A tryptophan on one of the target's helices, a broad aromatic surface with a histidine one turn away, was the landmark of this site. The target was ribosomal RNA large subunit methyltransferase H from Pseudobdellovibrionaceae, and its partner was a 67-residue minibinder. Every structure here was modelled, and every verdict on binding is a prediction from those models rather than a measurement.

This was the target's sequence: MKAVLFDFKTAKEEWFDHAVATYTKKLNPYIPFEVISLKSSKSDRDDALSKKKQESEDLLKKITNDDYVILFDEKGKDLDSIQFSKQIEAAQMSGKKRLVFIIGGAFGVSDEVKNRAQLKVSLSKMVMNHLVAETVALEQIYRGFTIIKRIPYHNI

And this was the starting binder: SEERLARLAREQAAVVRRLMRDDPDSDLSPDDYIIMAFVTIALRYVANLSNAELSELWKLTKEEVAQ

Predicted structure:
């Protein structure tokens, strides 16, 4: 099984490019991992709803029936790190070929994307800078895999 | 806010030094630890940092770590 994080970005930030590189390096010993950035809608003439719809349609074209989809959504479940690691483990046991994490763009995601997700998870109820939120998501994914690898042998 | 960013950079440099001292994984660079420090303090500053402020904090923290 491999894992990907789909995100949307409109500007290049050096610190965030390094954050992606850091967590890609930390995750690859556990699972083949990459961040795939989709183009954000940039038109000043399009309203937020049209931008959300376009971004969500582009995202859904990248997702197949072989994907287990976890959406980071502010209205998602509030999980601690152990609970999140168990959800990642369940995804690995699903028989799916790819674990797909999604962070929506500034406009959020469509209901179709939300309905496609097998799990919706909240990182925080508070408003966060979007790139900081994505970096926190990367840390939580990494922590989830470290917990899975550290699960004690219990079935003696 | 310039004073706030300077204080945050010093706080982050202290976190970086602790992580470097305590981390069993020797393959990480100082910049990797700066990113981990961002996560450590992220919830304290969720409402308040713009992309421009984060870029400046990144640069200031690298300067503090180098001292």
């Amino acid at each position: 099984m491999k894992a990907v994080l789909f995100d949307f970005k409109t500007a290049k930030e050096e610190w965030f490019d390094h954050a992606v590189a850091t967590y890609t390096k930390k995750l690859n010993p556990y699972i083949p991992f990459e961040v795939i950035s989709l183009k954000s809608s940039k038109s000043d003439r399009d309203d937020a709803l049209s931008k959300k719809k376009q971004e969500s349609e582009d995202l859904l074209k990248k997702i197949t029936n072989d994907d287990y989809v976890i959406l980071f959504d502010e209205k998602g479940k509030d999980l601690d790190s152990i609970q999140f690691s168990k959800q990642i483990e369940a995804a690995q046991m699903s028989g799916k070929k790819r674990l797909v994490f999604i962070i929506g763009g500034a406009f959020g995601v469509s209901d179709e994307v939300k309905n496609r997700a097998q799990l919706k998870v909240s990182l925080s109820k508070m408003v966060m800078n979007h790139l900081v939120a994505e970096t926190v998501a990367l840390e939580q994914i990494y922590r989830g895999f470290t917990i899975i690898k550290r699960i004690p042998y219990h079935n003696i | 806010s310039e004073e706030r960013l300077a204080r945050l950079a010093r706080e982050q440099a202290a976190v970086v030094r602790r992580l470097m001292r305590d981390d069993p994984d020797s393959d990480l660079s100082p910049d990797d630890y700066i990113i981990m420090a961002f996560v450590t303090i992220a919830l304290r500053y969720v409402a308040n940092l713009s992309n421009a402020e984060l870029s400046e904090l990144w640069k200031l923290t690298k300067e503090e770590v180098a001292q």

That tryptophan was the target's Trp15, and the binder's second and third helices both lay against it. Each trial mutated the best binder so far, which I'll call the baseline.

We begin with I35A and F38W, in the binder's second helix. Ile35 had packed against the target's Trp15, His18, Ala19 and Tyr23, and Phe38 against Trp15. By the model's reckoning, the variant was a weaker binder than the baseline. It could not be placed on the target reliably, so there were no contacts to read. Alanine may have left a hollow, but the mutations were not separated.

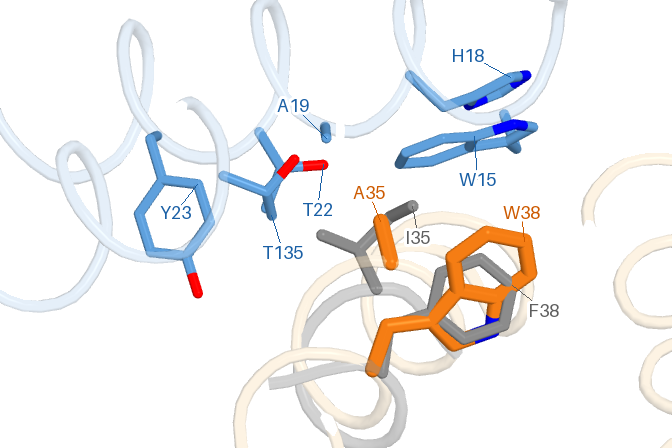
I35A and F38W near the target's Trp15, His18, Ala19 and Tyr23, with old side chains gray, new ones orange and target residues blue. The close-ups each come from a single predicted structure, whose polar contacts are dashed; only those that persist from model to model count as bonds in the text.

Next came K62D, in the third helix, where the lysine only grazed the target's Glu14. Here's what it did: it lowered predicted affinity. Again the binder's position was uncertain. Putting a negative charge near a glutamate plausibly introduced repulsion.

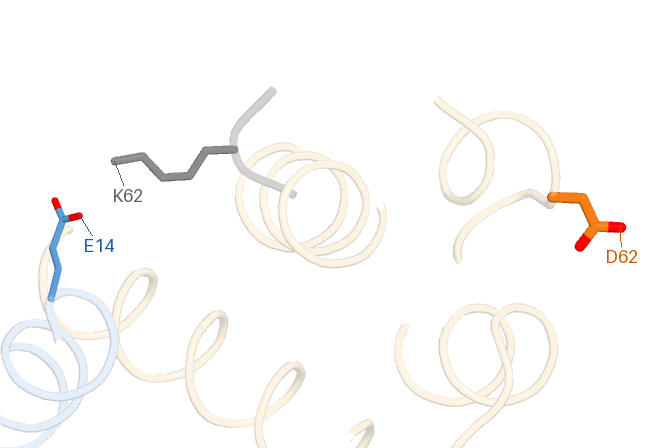
K62D beside the target's Glu14, with the variant laid onto the earlier design's pose.

L43P replaced a second-helix leucine that just brushed the target's Ser124. As for this mutation, the binder ended up binding far better in the model, and it became the baseline. Proline made no lasting contact, though the binder's Val39 gained packing against the target's Val136. Proline can bend a helix and might have reseated this one, but the contacts hardly explain so large a gain.

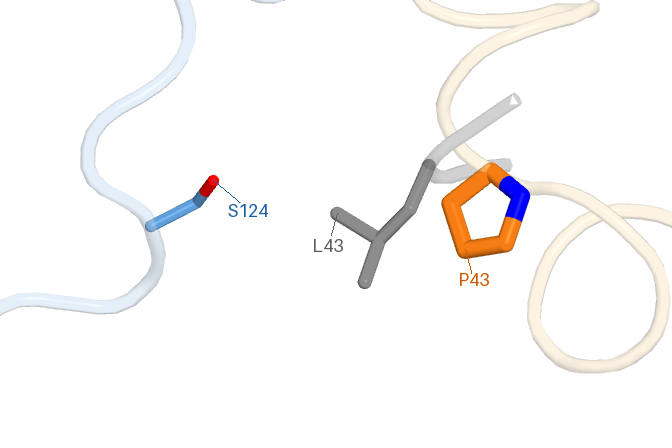
L43P near the target's Ser124.

I41Q changed a second-helix residue with no consistent hold on the target. The computed call was no real difference, and the baseline stood. Glutamine made no stable contact either, which probably explains why the swap mattered little.

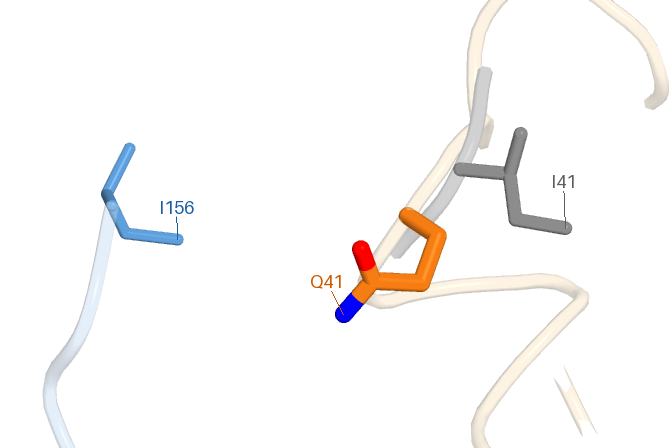
I41Q near the target's Ile156.

Then came D32Y with S50N. The binder's Asp32, in the second helix, hydrogen-bonded to the target's His18 and Thr22 and formed a salt bridge with Lys25, while Ser50, in a loop, skimmed Asn129. When assessed, the variant was predicted to underperform the baseline by a wide margin. Tyrosine reached the target's Thr22, Lys26 and Tyr153 but gave up aspartate's polar links, and the binder's Ile35 came off Trp15 and Tyr23. Asn50 remained marginal, so I suspect the bulky ring, though it was not isolated.

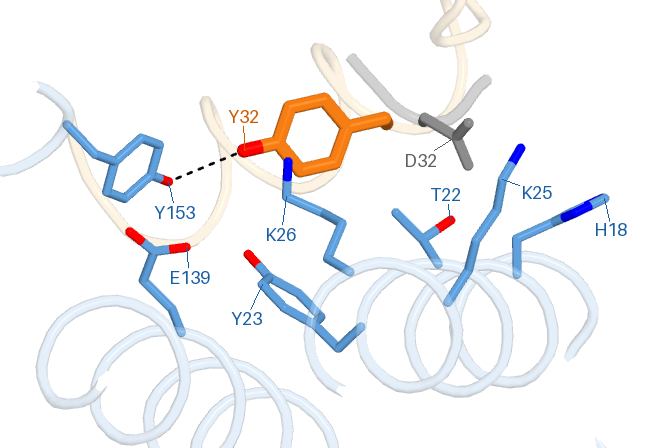
D32Y among the target's His18, Thr22, Lys25, Lys26 and Tyr153.

W58F shrank a third-helix side chain that lay against the target's Trp15 and His18. The model judged this variant a weaker binder than the baseline. Phenylalanine kept Trp15 but lost His18, suggesting that it took tryptophan's larger ring system to span both.

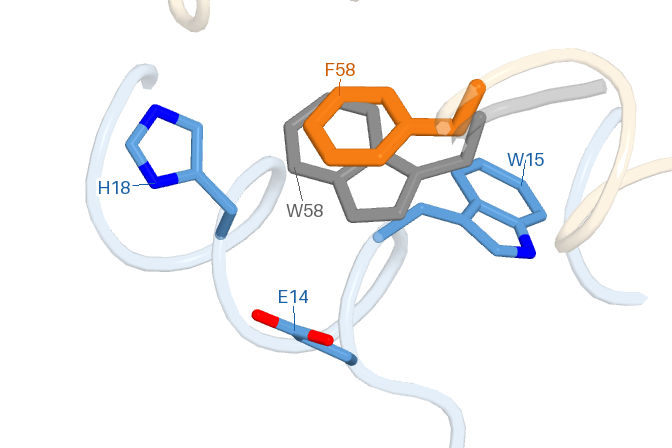
W58F beside the target's Glu14, Trp15 and His18.

K62H returned to the binder's Lys62, which in this baseline formed a salt bridge with the target's Glu14. The mutation sharply lowered predicted affinity. Histidine, shorter and mostly uncharged, held no steady contact. Together with the aspartate result, that pointed to a need for reach and positive charge here.

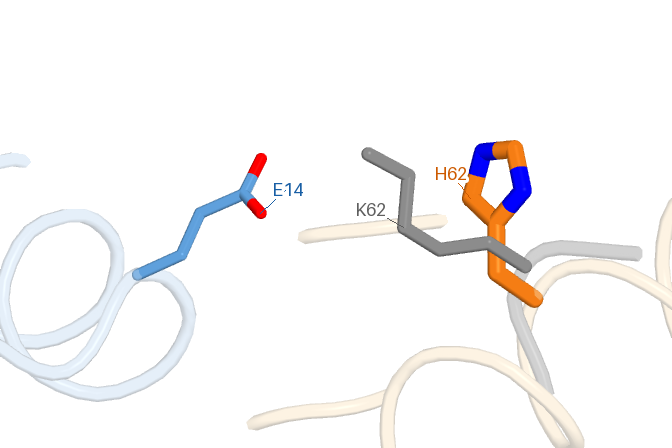
K62H beside the target's Glu14.

The next trial paired F38W with I41K. The binder's Phe38 rested on the target's Trp15, and Ile41 still had no regular partner. With these, the binder ended up with better predicted binding, and both were carried forward. Trp38 stayed on Trp15 and Lys41 packed against the target's Ile156, although the binder's Ile35 lost Tyr23. A broader ring or lysine's longer reach could have helped. Either way, tryptophan was acceptable at 38, casting more suspicion on alanine in the first trial.

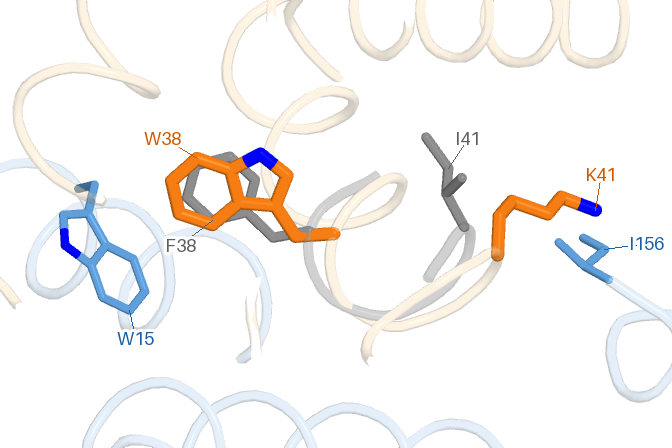
F38W and I41K with the target's Trp15 and Ile156.

A47S, L49N and L54I surrounded the binder's loop between the second and third helices. Ala47 packed on the target's Met128, both Ala47 and Leu49 used their backbones to hydrogen-bond with Asn129, and Leu54 touched Trp15, Asn129 and Val132. The model's call was worse. Ser47 still bonded to Asn129 and added Val132, but Asn49 lost its bond and Ile54 kept only Trp15. The fit around the target's Asn129 loop seems to have loosened, with no single mutation clearly responsible.

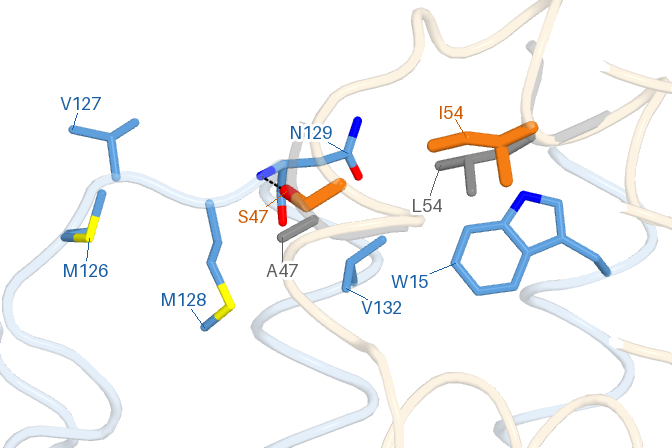
A47S and L54I near the target's Trp15, Met128, Asn129 and Val132.

D31S, D32S and I35W came together in the second helix. Asp31 leaned on the target's His18, Asp32 linked to His18, Thr22 and Lys25, and Ile35 packed on Trp15 and Ala19. On assessment, the variant underperformed the baseline in predicted binding. Trp35 spread onto Thr22 and Tyr23 and hydrogen-bonded to His18, but Ser31 hardly reached that histidine, and Ser32 kept only a bond to it. The binder's Trp58 also lost His18, and Lys62 its salt bridge. The extra bulk may have displaced useful neighbours.

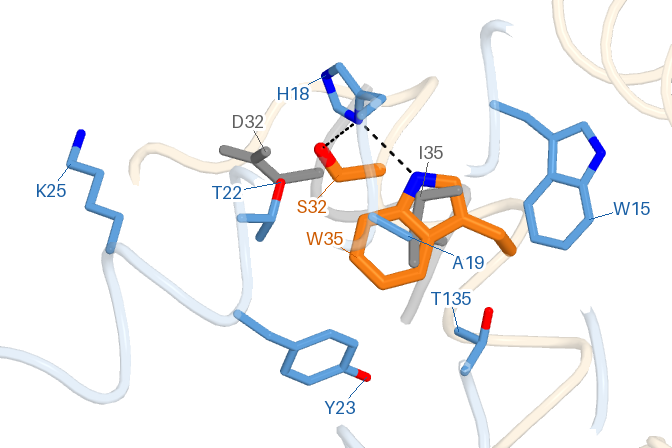
I35W and D32S near the target's Trp15, His18, Ala19, Thr22 and Lys25.

Now consider L28M, M36F and P43L. The binder's Leu28, in a loop, packed on the target's Lys26, while in the second helix Met36 touched Tyr153 and Pro43 had no firm contact. By the model's reckoning, this was a stronger binder, and it became the baseline. Phe36 packed against the target's Glu139, Tyr153 and Ile156, and Leu43 against Met126, Met128 and Val136. Met28 only grazed Lys26, and the binder's Asp32 lost its salt bridge. Added nonpolar packing probably outweighed the losses. Notice that leucine at 43, earlier improved upon by proline, now sat differently, so its value apparently depended on its surroundings.

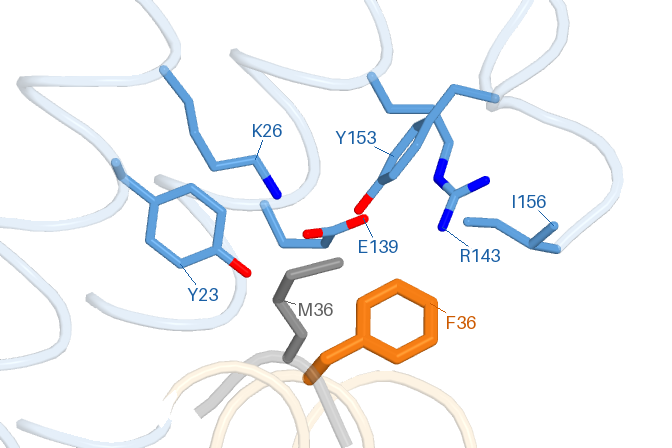
M36F among the target's Glu139, Arg143, Tyr153 and Ile156.

F36M and W38F restored the starting residues where the binder's Phe36 met the target's Glu139, Tyr153 and Ile156, and Trp38 met Trp15. Here's what the pair did: it greatly lowered predicted affinity. Met36 kept only Tyr153, while Phe38 stayed on Trp15. The binder's Thr40 also lost Glu139, and Leu43 lost Met126. The larger aromatics evidently mattered, though their separate shares were unresolved.

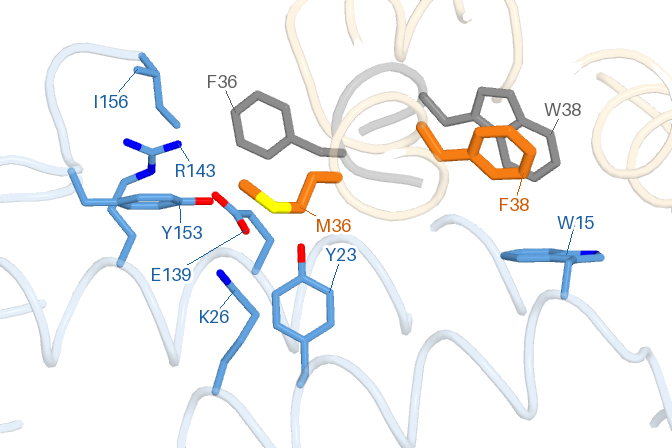
F36M and W38F near the target's Trp15, Glu139, Tyr153 and Ile156.

D32H and L49A changed the binder's aspartate, hydrogen-bonded to the target's His18 and Thr22, and the loop leucine whose backbone held Asn129. As for this pair, the binder ended up binding worse in the model. His32 packed on Thr22, Tyr23 and Lys26 without those hydrogen bonds. Ala49 kept its backbone bond, but the binder's Leu54 lost Val132. As with tyrosine at 32, packing seemed a poor substitute for aspartate's bonds, though alanine could share the blame.

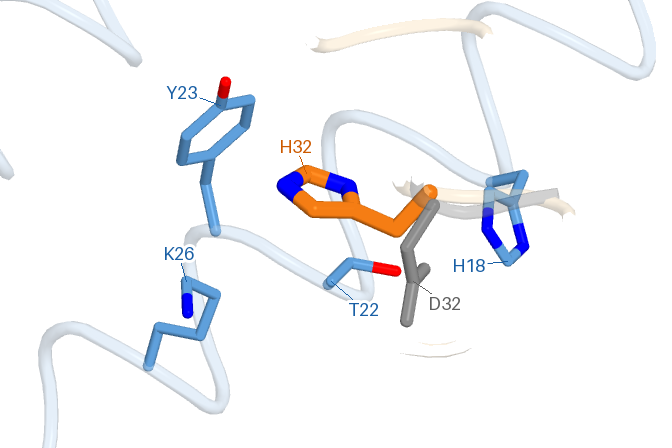
D32H among the target's His18, Thr22, Tyr23 and Lys26.

Next were D31Y, F36Y and L43A. The binder's Asp31 touched the target's His18, Phe36 lay on Glu139, Tyr153 and Ile156, and Leu43 on Met126, Met128 and Val136. The predicted call was worse. Both tyrosines preserved the old contacts, and Tyr36 added a hydrogen bond to Ile156's backbone, but Ala43 fell out of contact. Losing leucine's packing was the likeliest cost in this setting, although proline had done well without it in an earlier one.

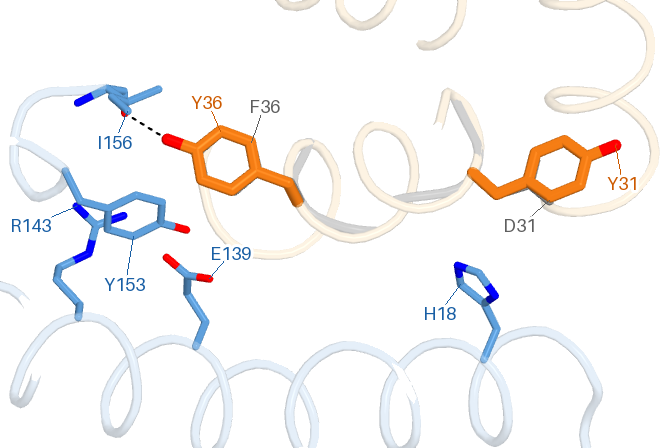
F36Y and D31Y near the target's His18, Glu139, Tyr153 and Ile156.

V39N and A47R enlarged two second-helix residues. Val39 packed on the target's Thr135, Val136 and Glu139, and Ala47 sat against Met128, its backbone bonded to Asn129. Once assessed, the variant was expected to underperform the baseline. Yet Asn39 added hydrogen bonds to the target's Tyr23 and Thr135, and Arg47 reached Ser124 and Met126, while the binder's Leu43 lost Met126. The contacts alone don't explain this result. Perhaps the new bonds failed to repay the cost of stripping water from polar groups.

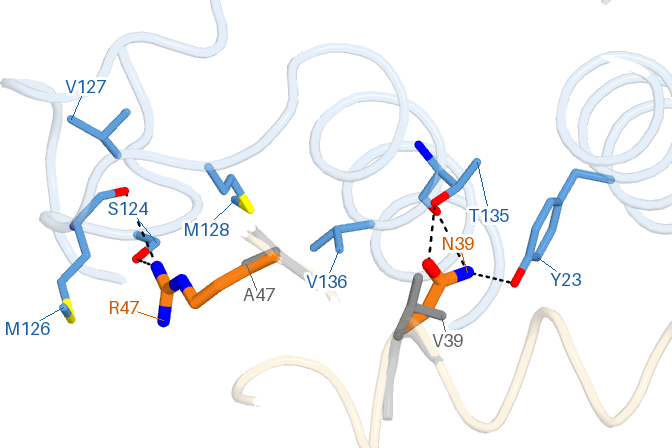
V39N and A47R near the target's Tyr23, Ser124, Met126, Met128 and Thr135.

S29L, I35N and L49F touched two loops and the second helix. The binder's Ser29 skimmed the target's His18, Ile35 packed on Trp15 and Ala19, and Leu49's backbone bonded to Asn129. The model rated this variant a much weaker binder than the baseline. Leu29 made no lasting contact, and Phe49 kept the backbone bond. Asn35 stayed on Ala19 but traded packing on Trp15 for a hydrogen bond to its backbone, and the binder's Lys62 lost its salt bridge. A polar amide probably suited this greasy spot poorly, though it was not tested alone.

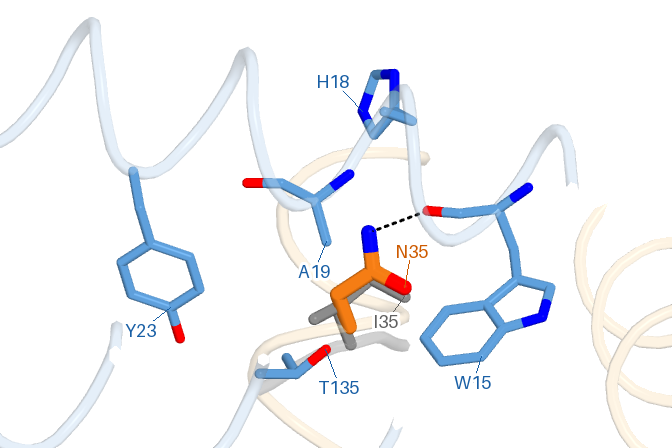
I35N among the target's Trp15, His18, Ala19 and Tyr23.

The best design overall was therefore the one reached with L28M, M36F and P43L. It differed from the start by L28M, M36F, F38W and I41K, and was predicted to bind far better, with a confidently modelled interface.

Its sequence was this: SEERLARLAREQAAVVRRLMRDDPDSDMSPDDYIIFAWVTKALRYVANLSNAELSELWKLTKEEVAQ

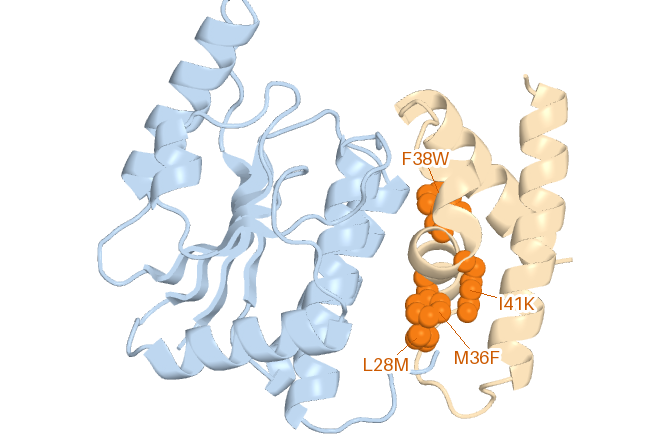
The final complex, with the target pale blue, the binder pale orange and side chains that differ from the start as orange spheres.

So what did this target want? The predictions favored a nonpolar collar around its Trp15, made of the binder's Ile35, Trp38, Leu54 and Trp58, the last also covering His18. They favored further packing along the second helix, with Phe36 against the target's Tyr153 and Ile156, Val39 against Thr135 and Val136, and, in the final setting, Leu43 against Met126 and Met128. For polar anchors, they favored the binder's Asp32 bonding to His18 and Thr22, Lys62 pairing with Glu14, and Ala47, Leu49 and Asn51 holding the target's Asn129.

The clearest things to avoid, from single mutations, were shrinking the binder's Trp58 and removing the positive charge at 62. Combined mutations also argued, less directly, against rings or serine at 32, tiny, bulky or polar residues at 35, asparagine at 39, and shrinking 36 and 38 together. New hydrogen bonds alone were no guarantee of better predicted binding, and the models favored filling nonpolar surfaces while keeping the main polar anchors in place.